Engineer: Which surface does this antibody Fv cover on its target, an Rrf2 family transcriptional regulator from Bacteroidota?

The target sequence is MFSKACKYAINAMTYIATLPKERDRVGLKEISKEINSPEAFTAKILQVLVKDHLLTSIKGPNGGFMMRGKSEEIFLGQIVEAIDGDVLFTGCALGLEHCNGHHPCAVHHKFKAIRDHLAGMLMTTSLKEVAFGINNGTNFLRS

The starting Fv is VH: QVQLVQSGAEVKKPGASVKVSCKAFGYNFTSGKMHWVRQAPGQGLEWVGWIKPEDGDTNYAQKFQGRVTMTRDTSISTAYMELSRLRSDDTAVYYCARPYGDALNLAIWGQGTMVTVSS VL: DIQMTQSPSSVSASVGDRVTIACRASESIRHLLNWYQQRPGKAPQLLIYAAILLHSGVPSRFSGSGSGTDFTLTINSLQPEDFATYYCQQYRSSRFTFGGGTKLEIK

In silico complex, binder last:
Amino acid sequence: MFSKACKYAINAMTYIATLPKERDRVGLKEISKEINSPEAFTAKILQVLVKDHLLTSIKGPNGGFMMRGKSEEIFLGQIVEAIDGDVLFTGCALGLEHCNGHHPCAVHHKFKAIRDHLAGMLMTTSLKEVAFGINNGTNFLRS
Amino acid sequence: QVQLVQSGAEVKKPGASVKVSCKAFGYNFTSGKMHWVRQAPGQGLEWVGWIKPEDGDTNYAQKFQGRVTMTRDTSISTAYMELSRLRSDDTAVYYCARPYGDALNLAIWGQGTMVTVSS
Amino acid sequence: DIQMTQSPSSVSASVGDRVTIACRASESIRHLLNWYQQRPGKAPQLLIYAAILLHSGVPSRFSGSGSGTDFTLTINSLQPEDFATYYCQQYRSSRFTFGGGTKLEIK
């Protein structure tokens, strides 16, 4: 369901959300190291997140990335949409481009029900909720 | 059972202030945000703002900046909205409402408090 | 602030009809839209969140569609209890805004 880029984007945003409030930004190298992703690939992902207004980029030698907005107002589904588009809301299990409510494939209605539950979870799970679990040791960023 | 119970109807004169309360039952009051929404007679819904009971942080609609103050008392699980310098067009039903958890959909609503501003 | 425009302002329909209600945002809100139902004399009730997802306990005759700037609420096989006013609301911005409402009258 999630692309490789989407998984890295979620991990990057979650990592940034775990940082103490005294830190106003974090650099590419630190993010790349923490999510175990090559710097070039990480940079592309972070640029998409900036373009979609989930991060702010600060240029210069003391620059980096910071969250645009509060972690309790950013949901996992927003990150998925920024990276993978609206597949969470419209995607087909069989990958058929013409599979929809007008031209359903063999499993369309059953898949839609499952997709809607996943979308519901992703659209109601905040970065603050995920970051809280990591900071108190009950969950892990990578598993 | 999650429930929001608001204070009773108020009648005020122009220029006065009103303070509406919203007592929460059946959930962790400091989780998430409490929103306030008003509705003038025969009119649509208008978002006033929210308060975070955990730390008292607030966010108000531009229209109400400078006239609205939202507070809370966590010891009695109660949120408050105070509106000052009342005008006749502030006559409305005032609702408190909140999501489950950190969601941003208003799933739980109070019964509403009618505030009437007349001379 | 993001402006939300609903149309029509009112609609009359018969039990069993299919009704659609439109909501337009002044800028893209992706899927960050809620729909509410308000019956006369009652507080609003959440119907749909994230533009398309039914809230718990909402009958399946309600559905939402759209993304970006144009959204619809559809009621299939209208029932007498669906007489109400319907509101859309965006949460793309930290400052919520509601549409003006659509009053549904059952003939």

Analyst: It covers a largely helical surface with adjoining loops. Acidic target residues, including D52, E72, E73 and E81, accompany hydrophobic F75, F89 and M123 and basic K70 and K128. Antibody residues are labelled heavy or light, numbered sequentially along each chain; unlabelled residues belong to the target. The structures are models, and every effect on binding is predicted from them, not measured.

Engineer: Each round builds on the best design so far, the parent. What does heavy L104Q do?

Analyst: Predicted binding is improved, and heavy L104Q is kept. In CDR-H3, leucine rests against F75. Glutamine retains that contact and reaches E73, which also gains a hydrogen bond from light S94. A polar amide may suit this boundary between aromatic and charged surface.

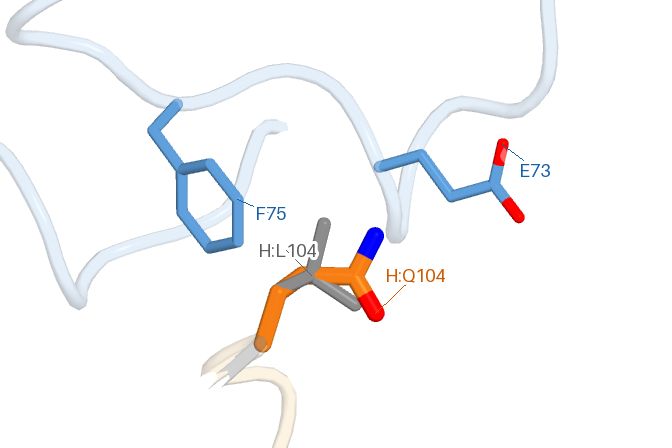
Heavy L104Q beside E73 and F75, with the old side chain gray, the new one orange and target residues blue. Throughout, dashed lines are the polar contacts of just the one model drawn; only those that persist from model to model count as bonds in the text.

Engineer: And heavy D102Q, in the same loop?

Analyst: That substitution is far inferior by the score. The parent's aspartate touches E72 and hydrogen-bonds to S126. Glutamine is longer and neutral, so it may fit that arrangement poorly, but the variant has no reliable modelled pose to confirm this. Aspartate stays.

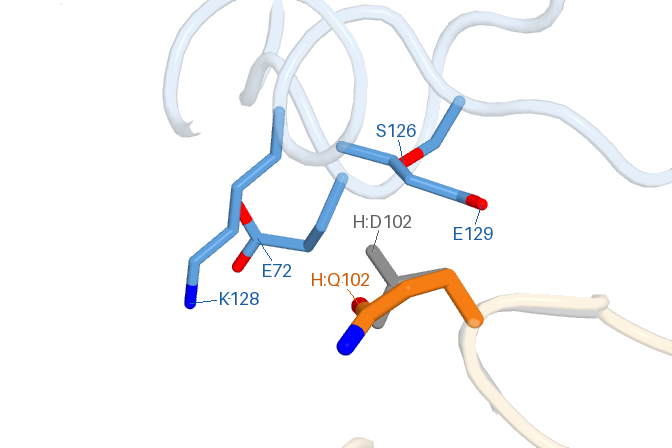
Heavy D102Q with target E72, S126, K128 and E129.

Engineer: What about light Y49S, in the framework?

Analyst: Predicted binding is greatly reduced, so tyrosine remains. Its ring lies across G120 and T124, and glycine's lack of a side chain leaves room for a broad ring to approach the helix. Serine probably cannot cover that area, though its placement is uncertain.

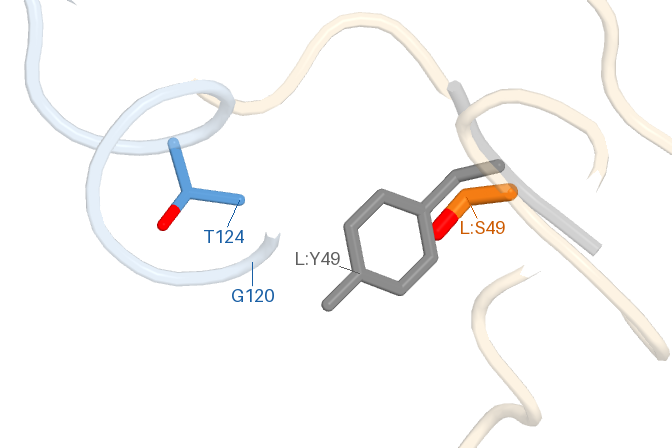
Light Y49S with target G120 and T124.

Engineer: How does neighboring light A50I fare?

Analyst: It is far inferior to the parent by the score and is dropped. This CDR-L2 alanine sits against M123. The model cannot place the variant confidently, so crowding by the branched isoleucine is only an inference.

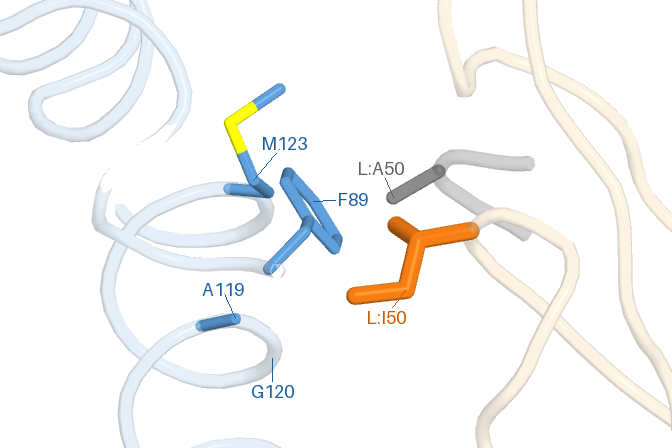
Light A50I with target F89, A119, G120 and M123.

Engineer: What happens with light H31R?

Analyst: It is superior by the score and joins the parent. In CDR-L1, histidine hydrogen-bonds to E81 and touches F89. Arginine lies against both and forms salt bridges with E81 and D86, although light R30 loses its contact with E81. A long, positive side chain seems well matched to acids beside an aromatic ring.

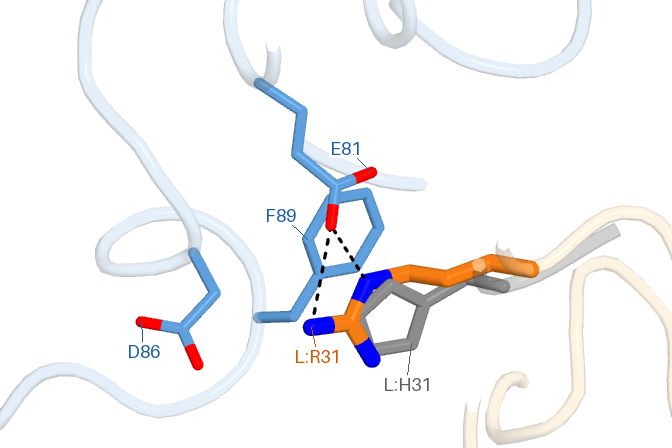
Light H31R with target E81, D86 and F89.

Engineer: And light L32I, one position along?

Analyst: Predicted binding is sharply reduced, and leucine stays. Both isomers touch Q78, but heavy D102 loses its packing against S126, and light S94 its hydrogen bond to E73. Branching nearer the backbone may shift how the Fv sits; the local contact alone does not explain the drop.

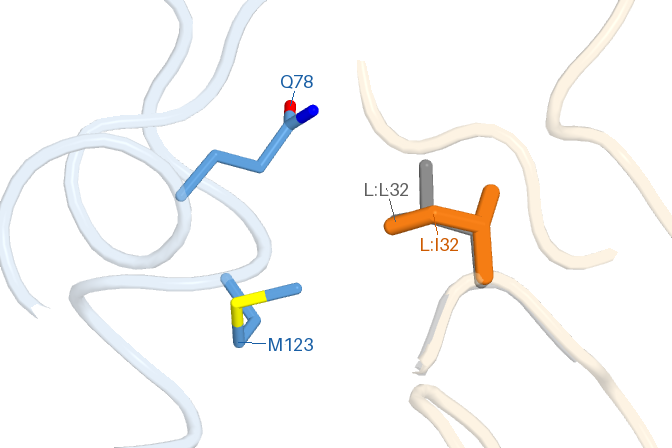
Light L32I with target Q78 and M123.

Engineer: What does light R31N give?

Analyst: A design far inferior by the score, so arginine is retained. Asparagine lacks the charge for the salt bridges to E81 and D86 and has less reach toward F89. That is a plausible cause, but no dependable pose emerges.

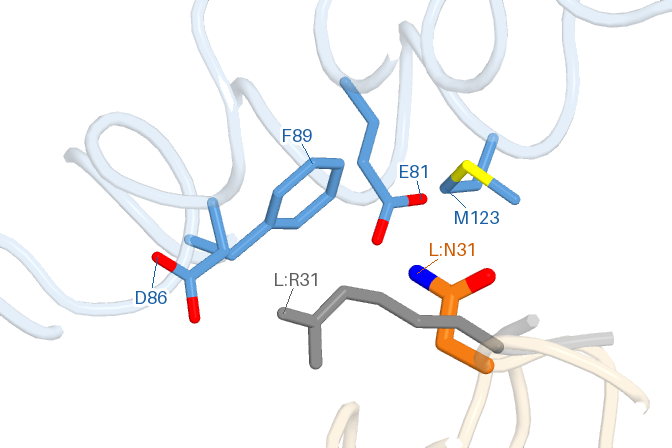
Light R31N with target E81, D86, F89 and M123.

Engineer: How about heavy A103S, light Y49H and light S94R together?

Analyst: Predicted binding is reduced, and none is carried forward. Heavy S103 touches T124 as alanine does, while light H49 only grazes G120 and T124. In CDR-L3, light R94 replaces a hydrogen bond to E73 with a salt bridge but approaches the positive K70. Light L53 gains contact with M123. Thinner packing and charge repulsion could outweigh the gains, though this round isolates no single substitution.

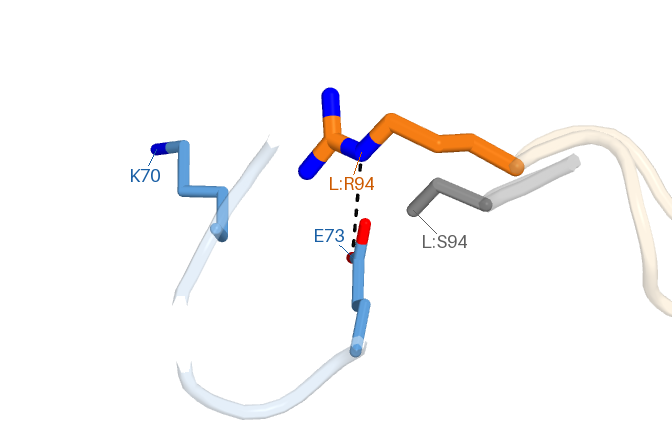
Light S94R with target K70 and E73.

Engineer: What is the effect of light L32F?

Analyst: It is inferior by the score, leaving the parent as it is. Phenylalanine still meets Q78, and a backbone hydrogen bond appears between heavy D102 and E129. However, light R31 loses packing against E81, and light S94 its bond to E73. Together with the isoleucine result, this suggests that leucine's shape matters beyond its hydrophobicity.

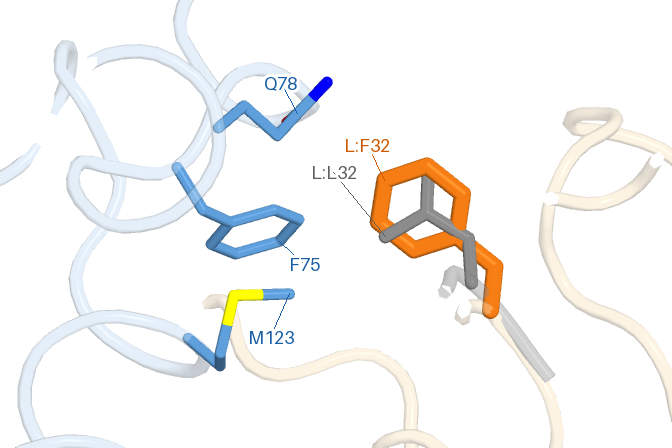
Light L32F with target F75, Q78 and M123.

Engineer: And the combination of light R30K, light I52T and light R95S?

Analyst: Predicted binding is improved, and all three enter the parent. In CDR-L1, light K30 preserves the salt bridge to target D52, adding packing and a hydrogen bond to its backbone. Light T52, in CDR-L2, gives up contact with F89, while light position 95, in CDR-L3, has no steady contact before or after. Elsewhere, light L53 gains M123 and light R31 loses its bridge to D86. Lysine's fit may help, but its contribution is not isolated.

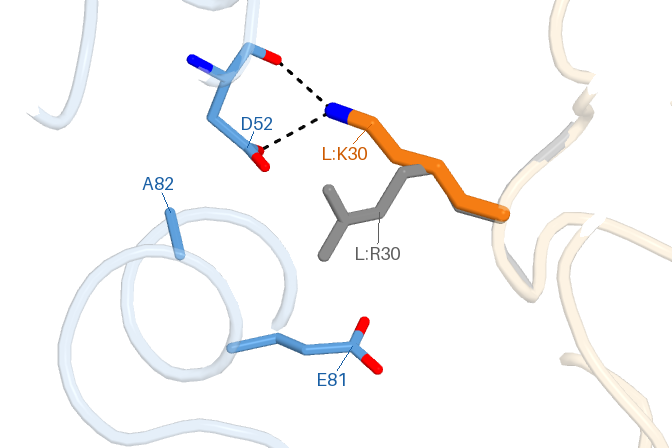
Light R30K with target D52, E81 and A82.

Engineer: What if light T52I reverses one of those?

Analyst: Predicted binding is essentially unchanged, so threonine stays. Isoleucine restores the F89 contact that threonine lacks. That contact apparently adds little, and light I52T is unlikely to explain the preceding gain.

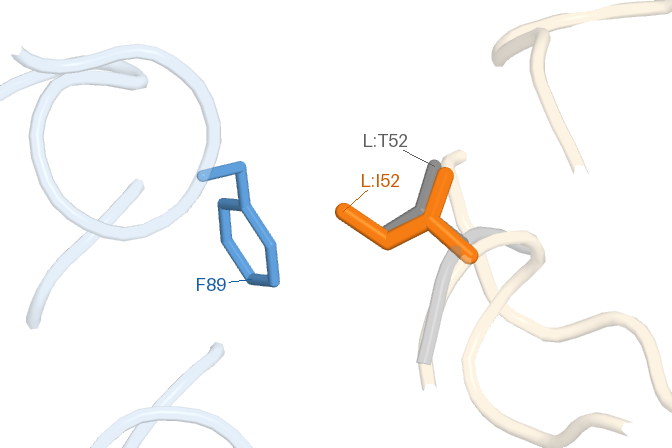
Light T52I with target F89.

Engineer: How does light A50L compare?

Analyst: By the score it is far inferior, and alanine is kept. Leucine still touches M123, and heavy D102 gains E72, but heavy Q104 leaves F75 and light K30 loses both its salt bridge and hydrogen bond to target D52. As with isoleucine, extra bulk here may push the Fv out of position.

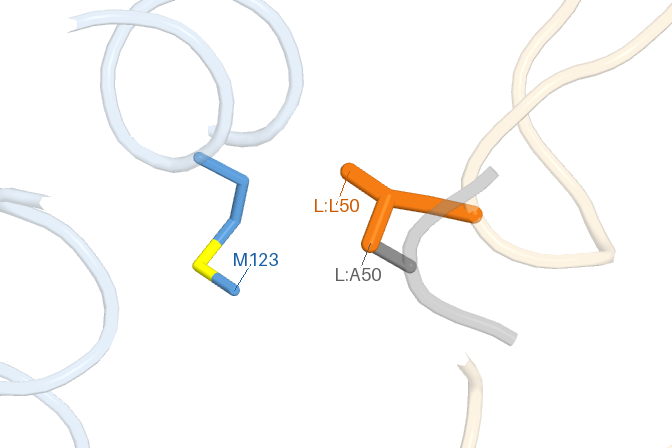
Light A50L with target M123.

Engineer: What about heavy Q104Y?

Analyst: Predicted binding is reduced, so glutamine remains. In this parent it touches only F75, whereas tyrosine touches E73 too. Yet E73 loses its salt bridge with heavy K33 and hydrogen bond with light S94, and light L53 loses M123. The large ring may disturb polar pairings that glutamine accommodates.

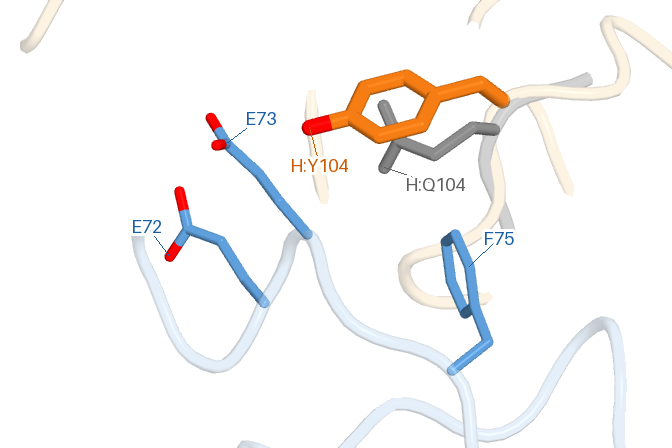
Heavy Q104Y with target E72, E73 and F75.

Engineer: And light R31L?

Analyst: That variant is far inferior by the score and is set aside. Leucine keeps contact with E81 and F89 but loses M123 and the E81 salt bridge. Arginine outranks histidine, asparagine and leucine here, suggesting a need for positive charge and reach.

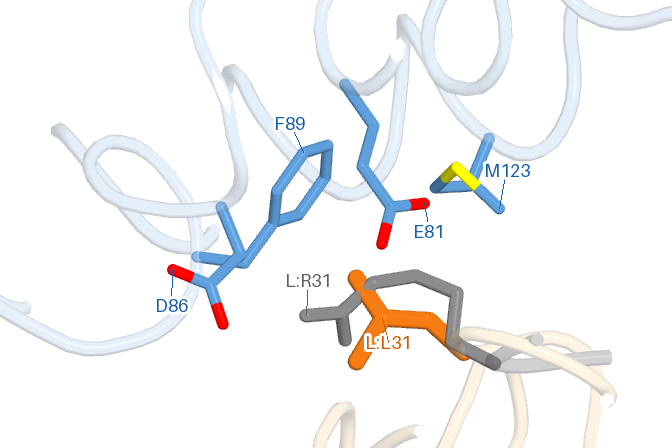
Light R31L with target E81, D86, F89 and M123.

Engineer: Which design is best overall?

Analyst: The one carrying heavy L104Q with light R30K, H31R, I52T and R95S. Its predicted binding is greatly improved over the start, with moderate confidence in the modelled interface.

Its sequence is VH: QVQLVQSGAEVKKPGASVKVSCKAFGYNFTSGKMHWVRQAPGQGLEWVGWIKPEDGDTNYAQKFQGRVTMTRDTSISTAYMELSRLRSDDTAVYYCARPYGDAQNLAIWGQGTMVTVSS VL: DIQMTQSPSSVSASVGDRVTIACRASESIKRLLNWYQQRPGKAPQLLIYAATLLHSGVPSRFSGSGSGTDFTLTINSLQPEDFATYYCQQYRSSSFTFGGGTKLEIK

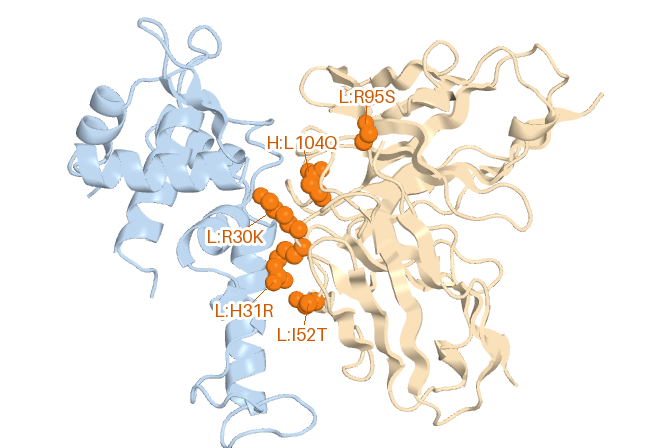
The final complex, with the target pale blue, the binder pale orange and side chains that differ from the start as orange spheres.

Engineer: What does this target want from a binder?

Analyst: The predictions favor positive side chains facing its acids, most clearly light R31 at E81, with light K30 at target D52 supported only in combination. They favor a broad ring at light Y49 over G120 and T124, a small light A50 against M123, and light L32 at Q78. In CDR-H3, they prefer short, acidic heavy D102 at S126 and polar heavy Q104 at F75. Heavy K33, K52, E54 and D57 form salt bridges with target E73, E72, K128 and K70 respectively, though no round substitutes them.

The predictions disfavor bulk at light 50, shrinking light 49, neutral residues at light 31, reshaping light 32, glutamine at heavy 102 and tyrosine at heavy 104. Light 52 tolerates either threonine or isoleucine. An added contact is best judged alongside what is lost elsewhere, especially the polar pairings around E73.